# Side-chain changes in a minibinder against a Rhodobacterales polyketide cyclase family protein

The binder covers a largely hydrophobic surface made of a short helical stretch of the target and a neighboring loop, with a few basic side chains at its edges. The target is a Rhodobacterales protein of the polyketide cyclase / dehydrase and lipid transport family, possibly a single domain of it, and the binder is a helical miniprotein of 66 residues. All structures and effects on binding described here are computed, not measured.

Target sequence: MASRILTSEWRVPGTVEEVVDVLGDAEALTDWWGDVYLSVEILKDGDEKGVGRVVAFHSRGKLPHTLRWQGEVISVQDDGWTIRASGDLEGQGVWTFAQEGDVAVARYVWTVDVERPWMRIMAPLLWPVFIANHKWAMARGEEGLRRELVRRRSG

Starting binder sequence: MTLRELLSLRGNPEALRAASLRAFRQGDYRLLAAAIQVLPDEGDQASLQIIFDAGDEEMERRARQQ

In the starting model, binder helices 2 and 3 lie against target W118, I121, M122, L125, L126 and V129. Helix 4 runs from the target's K62–H65 loop to R116, P117 and W118. Below, residues numbered 60 or higher belong to the target and lower numbers to the binder. Each mutant is compared with the reference, the best design up to that point.

## Helix 4 and the surface around target W118

The first mutant combines G55F and M59V. Binder G55 only grazes target W118, while M59 rests on P117 and W118. Introduced into the reference, the pair produces a predicted loss in binding. The mutant cannot be placed reliably on the target. A phenyl ring may not fit where glycine sat, or valine may be too short to replace methionine, but the two effects are not separated.

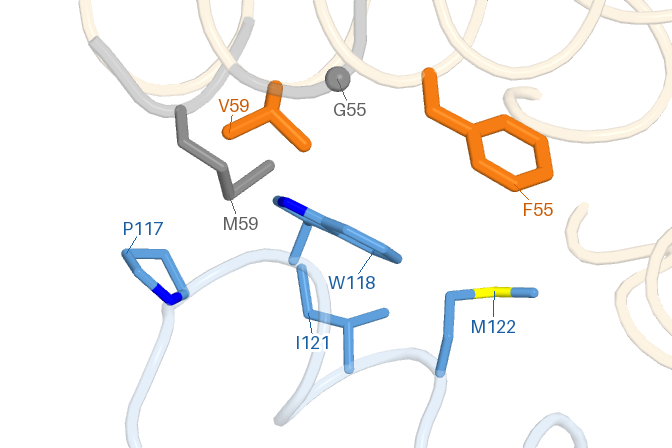
G55F and M59V near target P117, W118, I121 and M122, with old side chains in gray, new ones in orange and target residues in blue. Throughout, dashed lines are the polar contacts of just the one model drawn; the text counts only contacts that most of the models share.

F52Y and D56Q change the middle of helix 4. Binder F52 sits among target L63, P64, H65, W118 and M119, and D56 forms a salt bridge with R116 and a hydrogen bond to W118. In the prediction, this mutant looks like a step backward, and its binding mode is uncertain. Glutamine cannot keep the salt bridge, and tyrosine adds a hydroxyl that needs room and a partner. Either could be responsible.

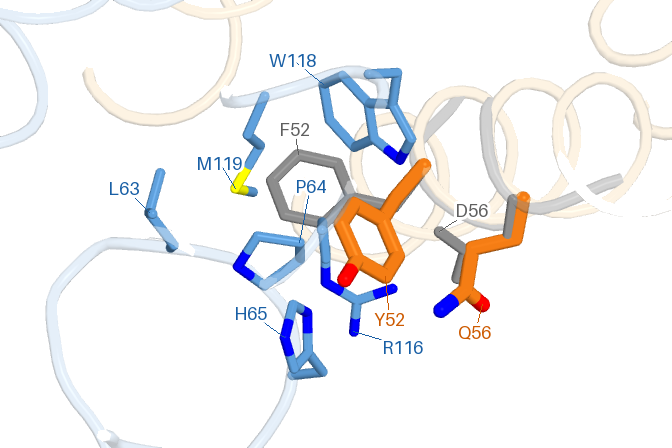
F52Y and D56Q, laid onto the reference pose, beside target L63, P64, H65, R116, W118 and M119.

F52L and D56F replace the same ring and the same partner of target R116. For this variant, predicted affinity falls, and no dependable complex emerges. Leucine offers less surface than phenylalanine, while a ring at position 56 can supply neither the charge nor the hydrogen bond of aspartate. Both changes remain suspects.

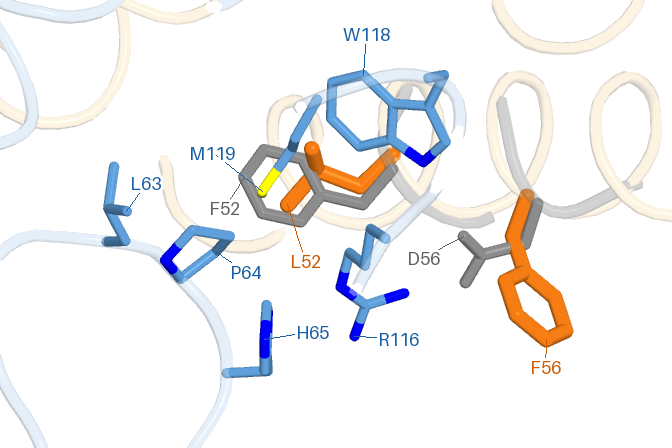
F52L and D56F, laid onto the reference pose, with target L63, P64, H65, R116, W118 and M119.

F52E alone replaces the ring that spans the target's loop and W118. According to the model, it likely diminishes binding, and the binder's position is left unresolved. The starting interface may have too little else to hold it in place once the ring's contacts are given up.

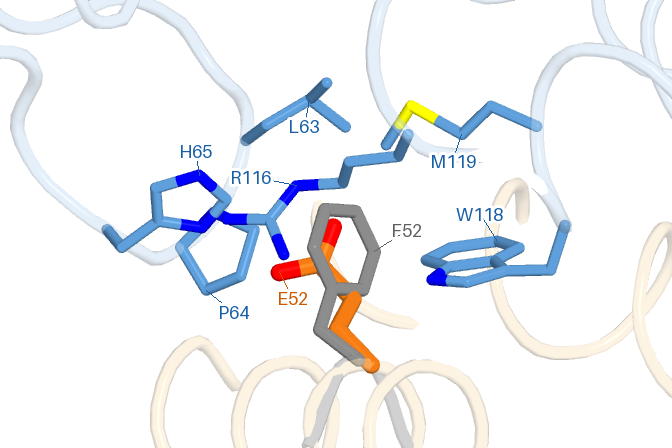
F52E, laid onto the reference pose, among target L63, P64, H65, R116, W118 and M119.

## Helices 1 to 3 and the target's helical stretch

F24Y and Y29F add a hydroxyl to one binder ring and remove it from another. F24 touches target W118, and Y29 lies on I121 and M122. Together, the changes produce a loss in computed binding. No trustworthy pose is obtained, so the contacts cannot show why such conservative exchanges are costly.

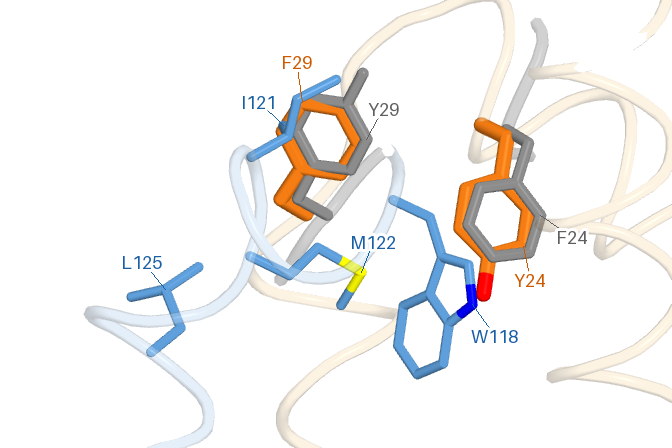
F24Y and Y29F next to target W118, I121, M122 and L125.

L6F, in helix 1, is paired with P40F, in helix 3. Neither original residue makes steady contact with the target. This mutant looks like a large improvement in predicted binding and becomes the reference. F6 still has no steady contact, but F40 settles against target K62, L63, V129, A132 and N133. Binder Q49 gains a hydrogen bond to H65, while Q37 loses its bond to the L125 backbone. The ring plausibly helps by bridging the target's loop and helix, although this pair alone cannot exclude a contribution from F6.

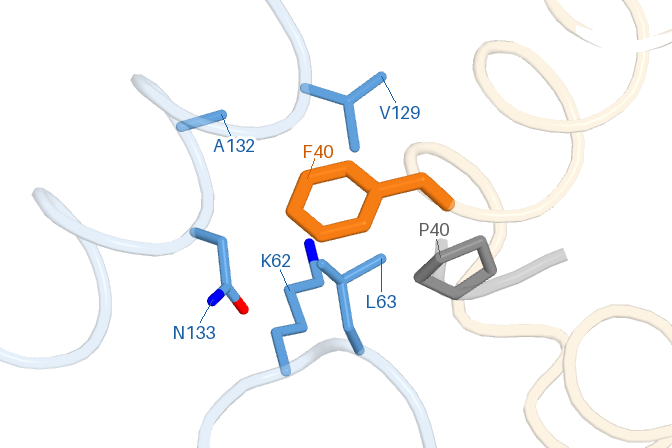
P40F with target K62, L63, V129, A132 and N133.

Y29R and F52A remove the binder ring on target I121 and M122 and the one between the loop and W118. Predicted affinity for the variant drops sharply. The binder adopts a different pose, with R29 against M122 and L125 and A52 against P117 and R120. Losing two broad side chains at once probably leaves too little to define the original fit.

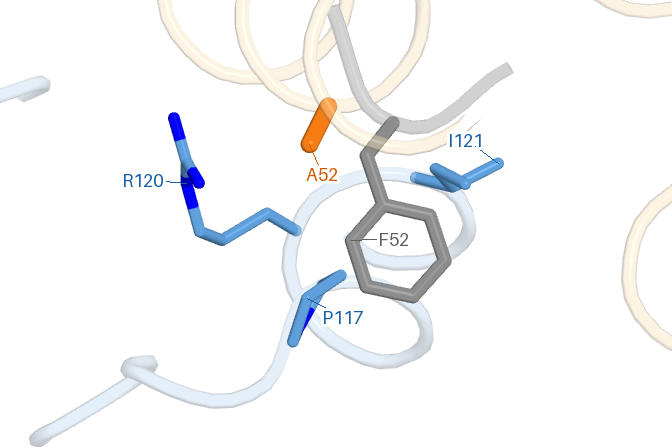
F52A near target P117, R120 and I121, with the old binder laid onto the new pose.

L32Y enlarges a helix 3 residue that touches target M122. The model indicates that it likely weakens binding a great deal. Y32 reaches both W118 and M122, binder F24 gains I121 and M122, and A33 gains L126. The added contacts do not explain the loss, though a bulky ring with a polar tip may be awkward in this nonpolar space.

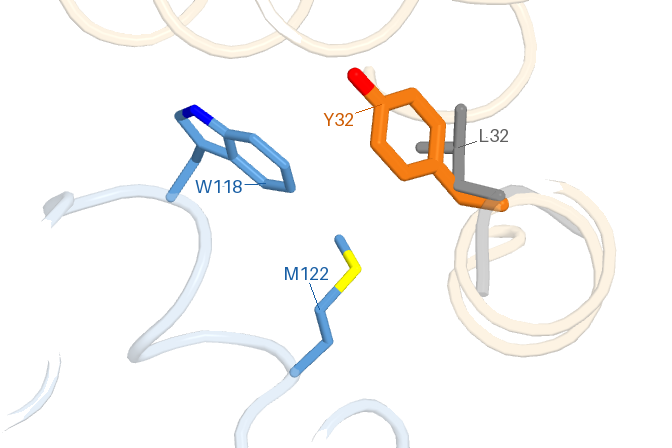
L32Y against target W118 and M122.

## Side chains facing the target loop and P117

F40K and F52W alter both binder rings beside target L63, the first also reaching V129, A132 and N133 and the second W118 and M119. In the reference, these changes produce a large predicted loss in binding, and the complex is no longer well defined. Lysine brings a positive charge close to target K62, and tryptophan may be too large for its site. Their shares of the loss are unknown.

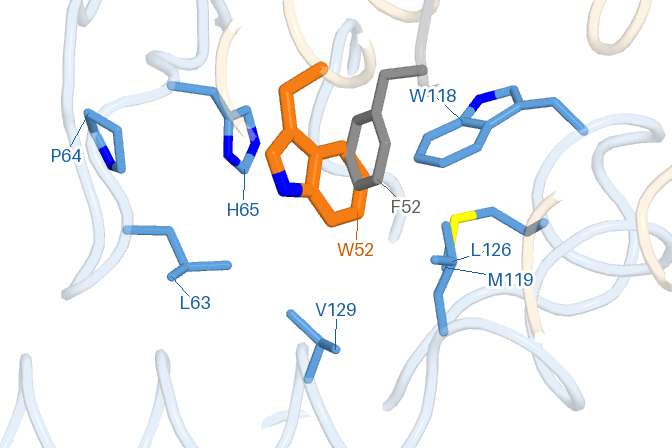
F52W, one of the two changes, amid target L63, P64, H65, W118, M119, L126 and V129.

M59A trims the binder side chain that lies on target P117 and W118. Computationally, the mutant looks like a setback. A59 retains only P117, and binder I36 also loses contact with W118. The length of methionine appears to help enclose the tryptophan.

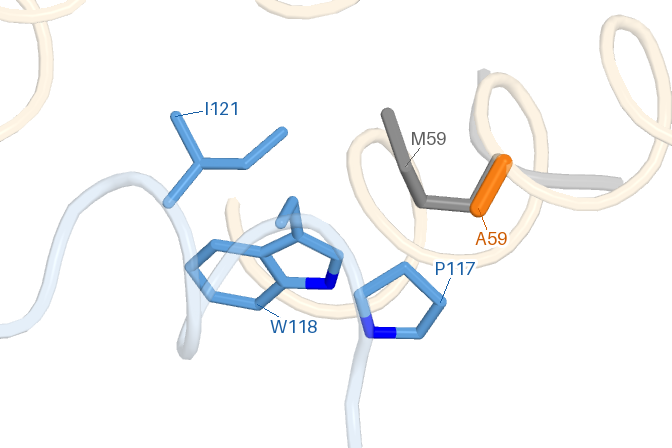
M59A beside target P117, W118 and I121.

F52L, now on its own, replaces the ring that touches target L63, P64, H65, W118 and M119. The variant shows a loss of predicted affinity. L52 keeps P64, H65 and W118 but not L63 or M119. It seems to give up part of the ring's coverage while offering nothing in exchange.

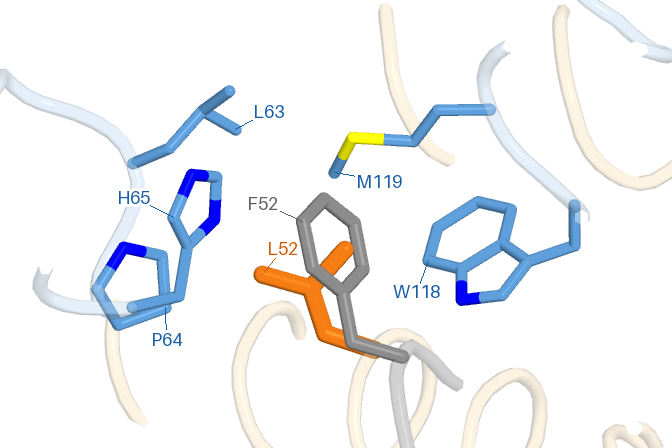
F52L with target L63, P64, H65, W118 and M119.

F40V shrinks the binder residue lodged among target K62, L63, V129, A132 and N133. By the model's account, it likely reduces binding. V40 reaches only K62. Because F6 is still present, this mutant isolates position 40 and supports the inference that a large side chain is needed to span the loop and the helix.

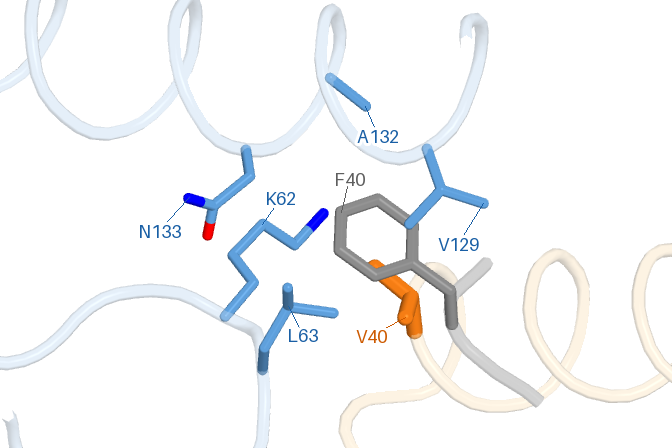
F40V facing target K62, L63, V129, A132 and N133.

L48I moves the branch point of a helix 4 side chain that touches target P64. Placed in the reference, it produces a decline in modelled binding. I48 contacts L63 as well as P64, and binder F24 gains M122, but I36 loses W118 and Q49 loses its hydrogen bond to H65. Branching close to the backbone may shift the helix enough to disturb these other contacts.

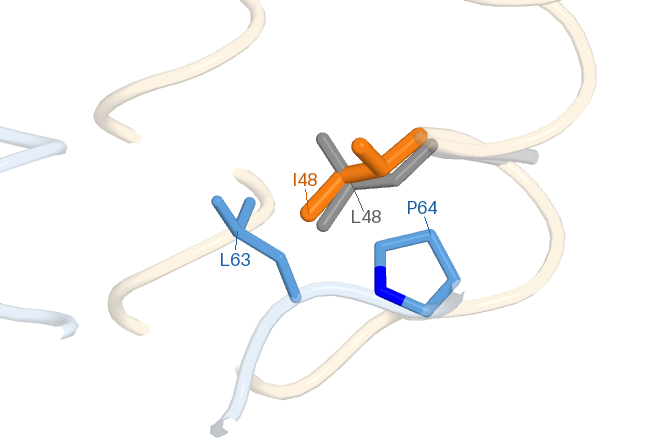
L48I against target L63 and P64.

F52E is next made in the reference carrying F6 and F40, again replacing the ring between the target's loop and W118. This mutant looks like an improvement in predicted binding and becomes the reference. E52 stays in contact with P64, H65 and W118, and it hydrogen-bonds to both the backbone and the side chain of H65. Binder Q49 gives up its bond to H65, while L48 gains L63 and F24 gains M122.

Unlike leucine, glutamate appears to repay the lost ring surface with directed polar contacts. The same change is unfavorable in the starting design, so its value depends on the background. One reading is that F40 holds the binder against the loop firmly enough for these hydrogen bonds to form.

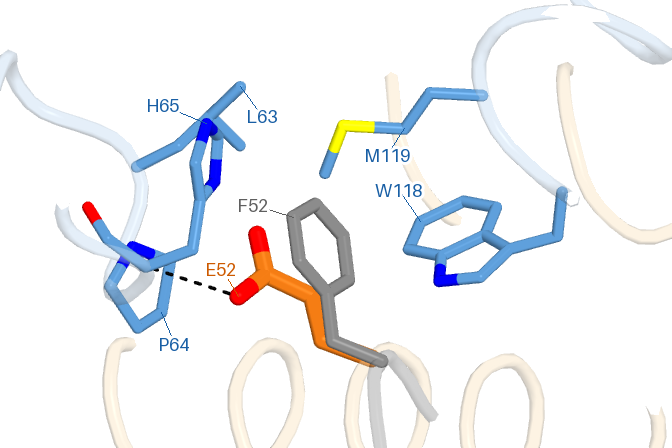
F52E with target L63, P64, H65, W118 and M119.

## The center and flanks of the interface

I36L is combined with E52Q. Binder I36 lies on target W118, L126 and V129, and E52 is hydrogen-bonded to H65. Predicted affinity falls steeply for this variant, and no reliable binding mode is found. Leucine reshapes a central hydrophobic contact, while glutamine removes the charge and turns one hydrogen-bond acceptor into a donor. Either could account for the result.

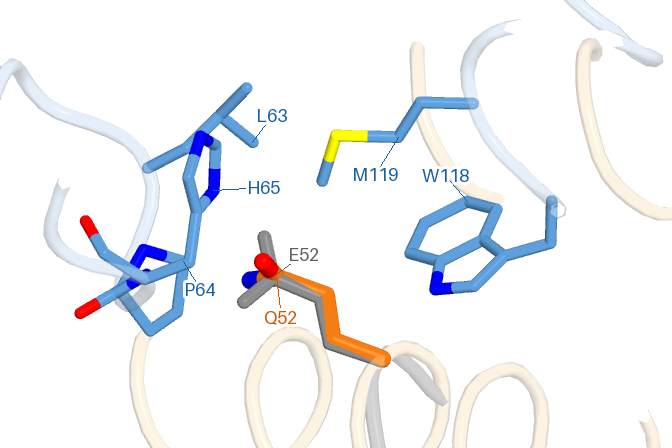
E52Q, one of the two changes, laid onto the reference pose near target L63, P64, H65, W118 and M119.

Q45F and L48Y put two rings on helix 4. In the reference, Q45 hydrogen-bonds to the backbone of target K62, and L48 touches L63 and P64. The model suggests that the pair likely diminishes binding severely. F45 lies on L63, P64 and H65, whereas Y48 only brushes W118 and M119. E52 gains a salt bridge to R116, but binder F24, I36 and Q49 lose M122, V129 and P64, respectively. The combined bulk probably displaces helix 4 along the target.

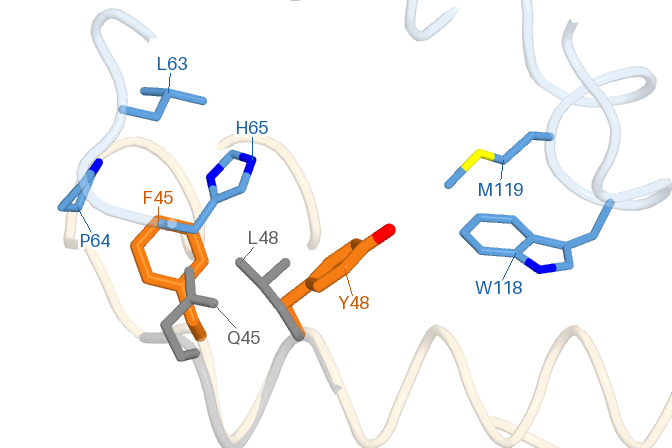
Q45F and L48Y near target L63, P64, H65, W118 and M119, with the old binder laid onto the new pose.

Q45Y and M59I change opposite ends of helix 4, where Q45 binds the target K62 backbone and M59 now covers P117, W118 and I121. Introduced together, they produce a large loss in expected binding. Y45 touches K62 without the hydrogen bond, and I59 misses W118. Binder D56 also loses its bond to W118, I36 loses V129 and L48 loses L63. The interface seems to loosen at both ends, with neither change singled out.

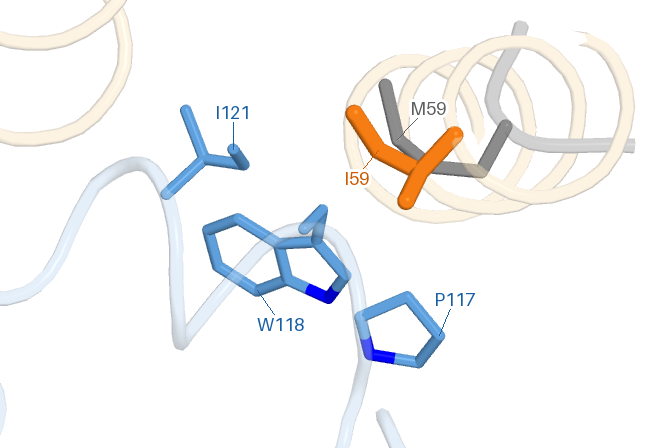
M59I, one of the two changes, beside target P117, W118 and I121.

F24L is paired with R30K. Binder F24 rests on target W118 and M122, while R30 has only marginal contact with L125. In the prediction, the mutant looks like a large step backward, and its placement is uncertain. Loss of the ring is the more obvious suspect, but a role for R30 cannot be excluded.

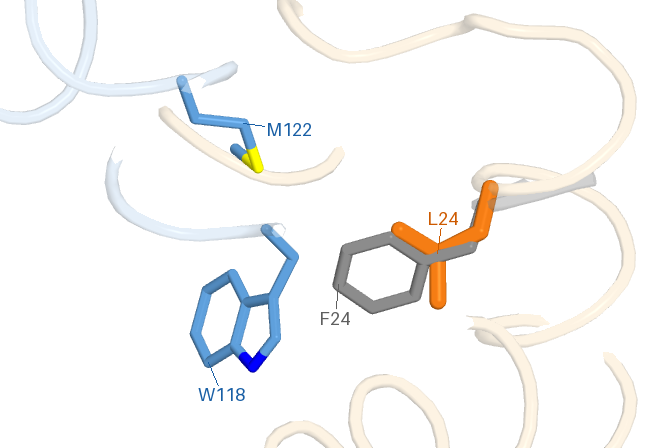
F24L, one of the two changes, laid onto the reference pose at target W118 and M122.

## The complete interface

The best design carries L6F, P40F and F52E. It is predicted to bind far better than the starting design, and its interface is modelled with confidence.

Final binder sequence: MTLREFLSLRGNPEALRAASLRAFRQGDYRLLAAAIQVLFDEGDQASLQIIEDAGDEEMERRARQQ

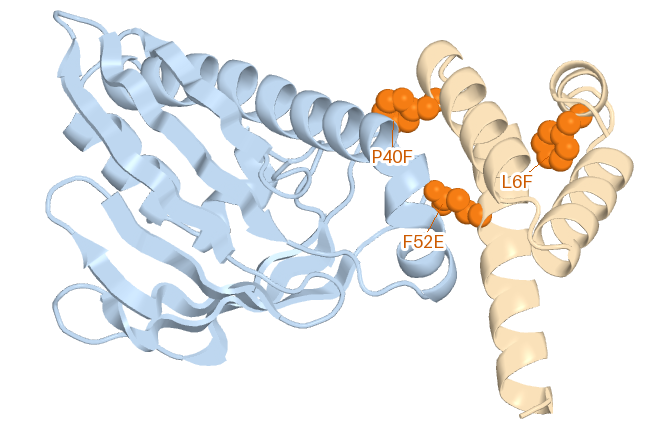
The final complex, with the target in pale blue, the binder in pale orange and the side chains at L6F, P40F and F52E as orange spheres.

The predictions favor a binder that grips both the target's helical stretch and its K62–H65 loop. A large hydrophobic ring at binder position 40 joins the two, reaching K62, L63, V129, A132 and N133. With that ring present, glutamate at position 52 is preferred for its hydrogen bonds to H65. In the starting background, phenylalanine does better there. Leucine suits position 48 beside the loop, and a long, flexible methionine suits position 59 over P117 and W118.

Binder F24, Y29, L32, A33 and I36 cover the hydrophobic surface from target W118 to V129. Q45 bonds to the K62 backbone, and D56 pairs with R116 and W118. The predictions support keeping these residues, although only L32 is changed in isolation and A33 is untested. They disfavor shortening positions 40 or 59, putting leucine at 52 or isoleucine at 48, and adding aromatic bulk at 32 or at 45 and 48 together. Extra contacts alone do not ensure better predicted binding on this surface.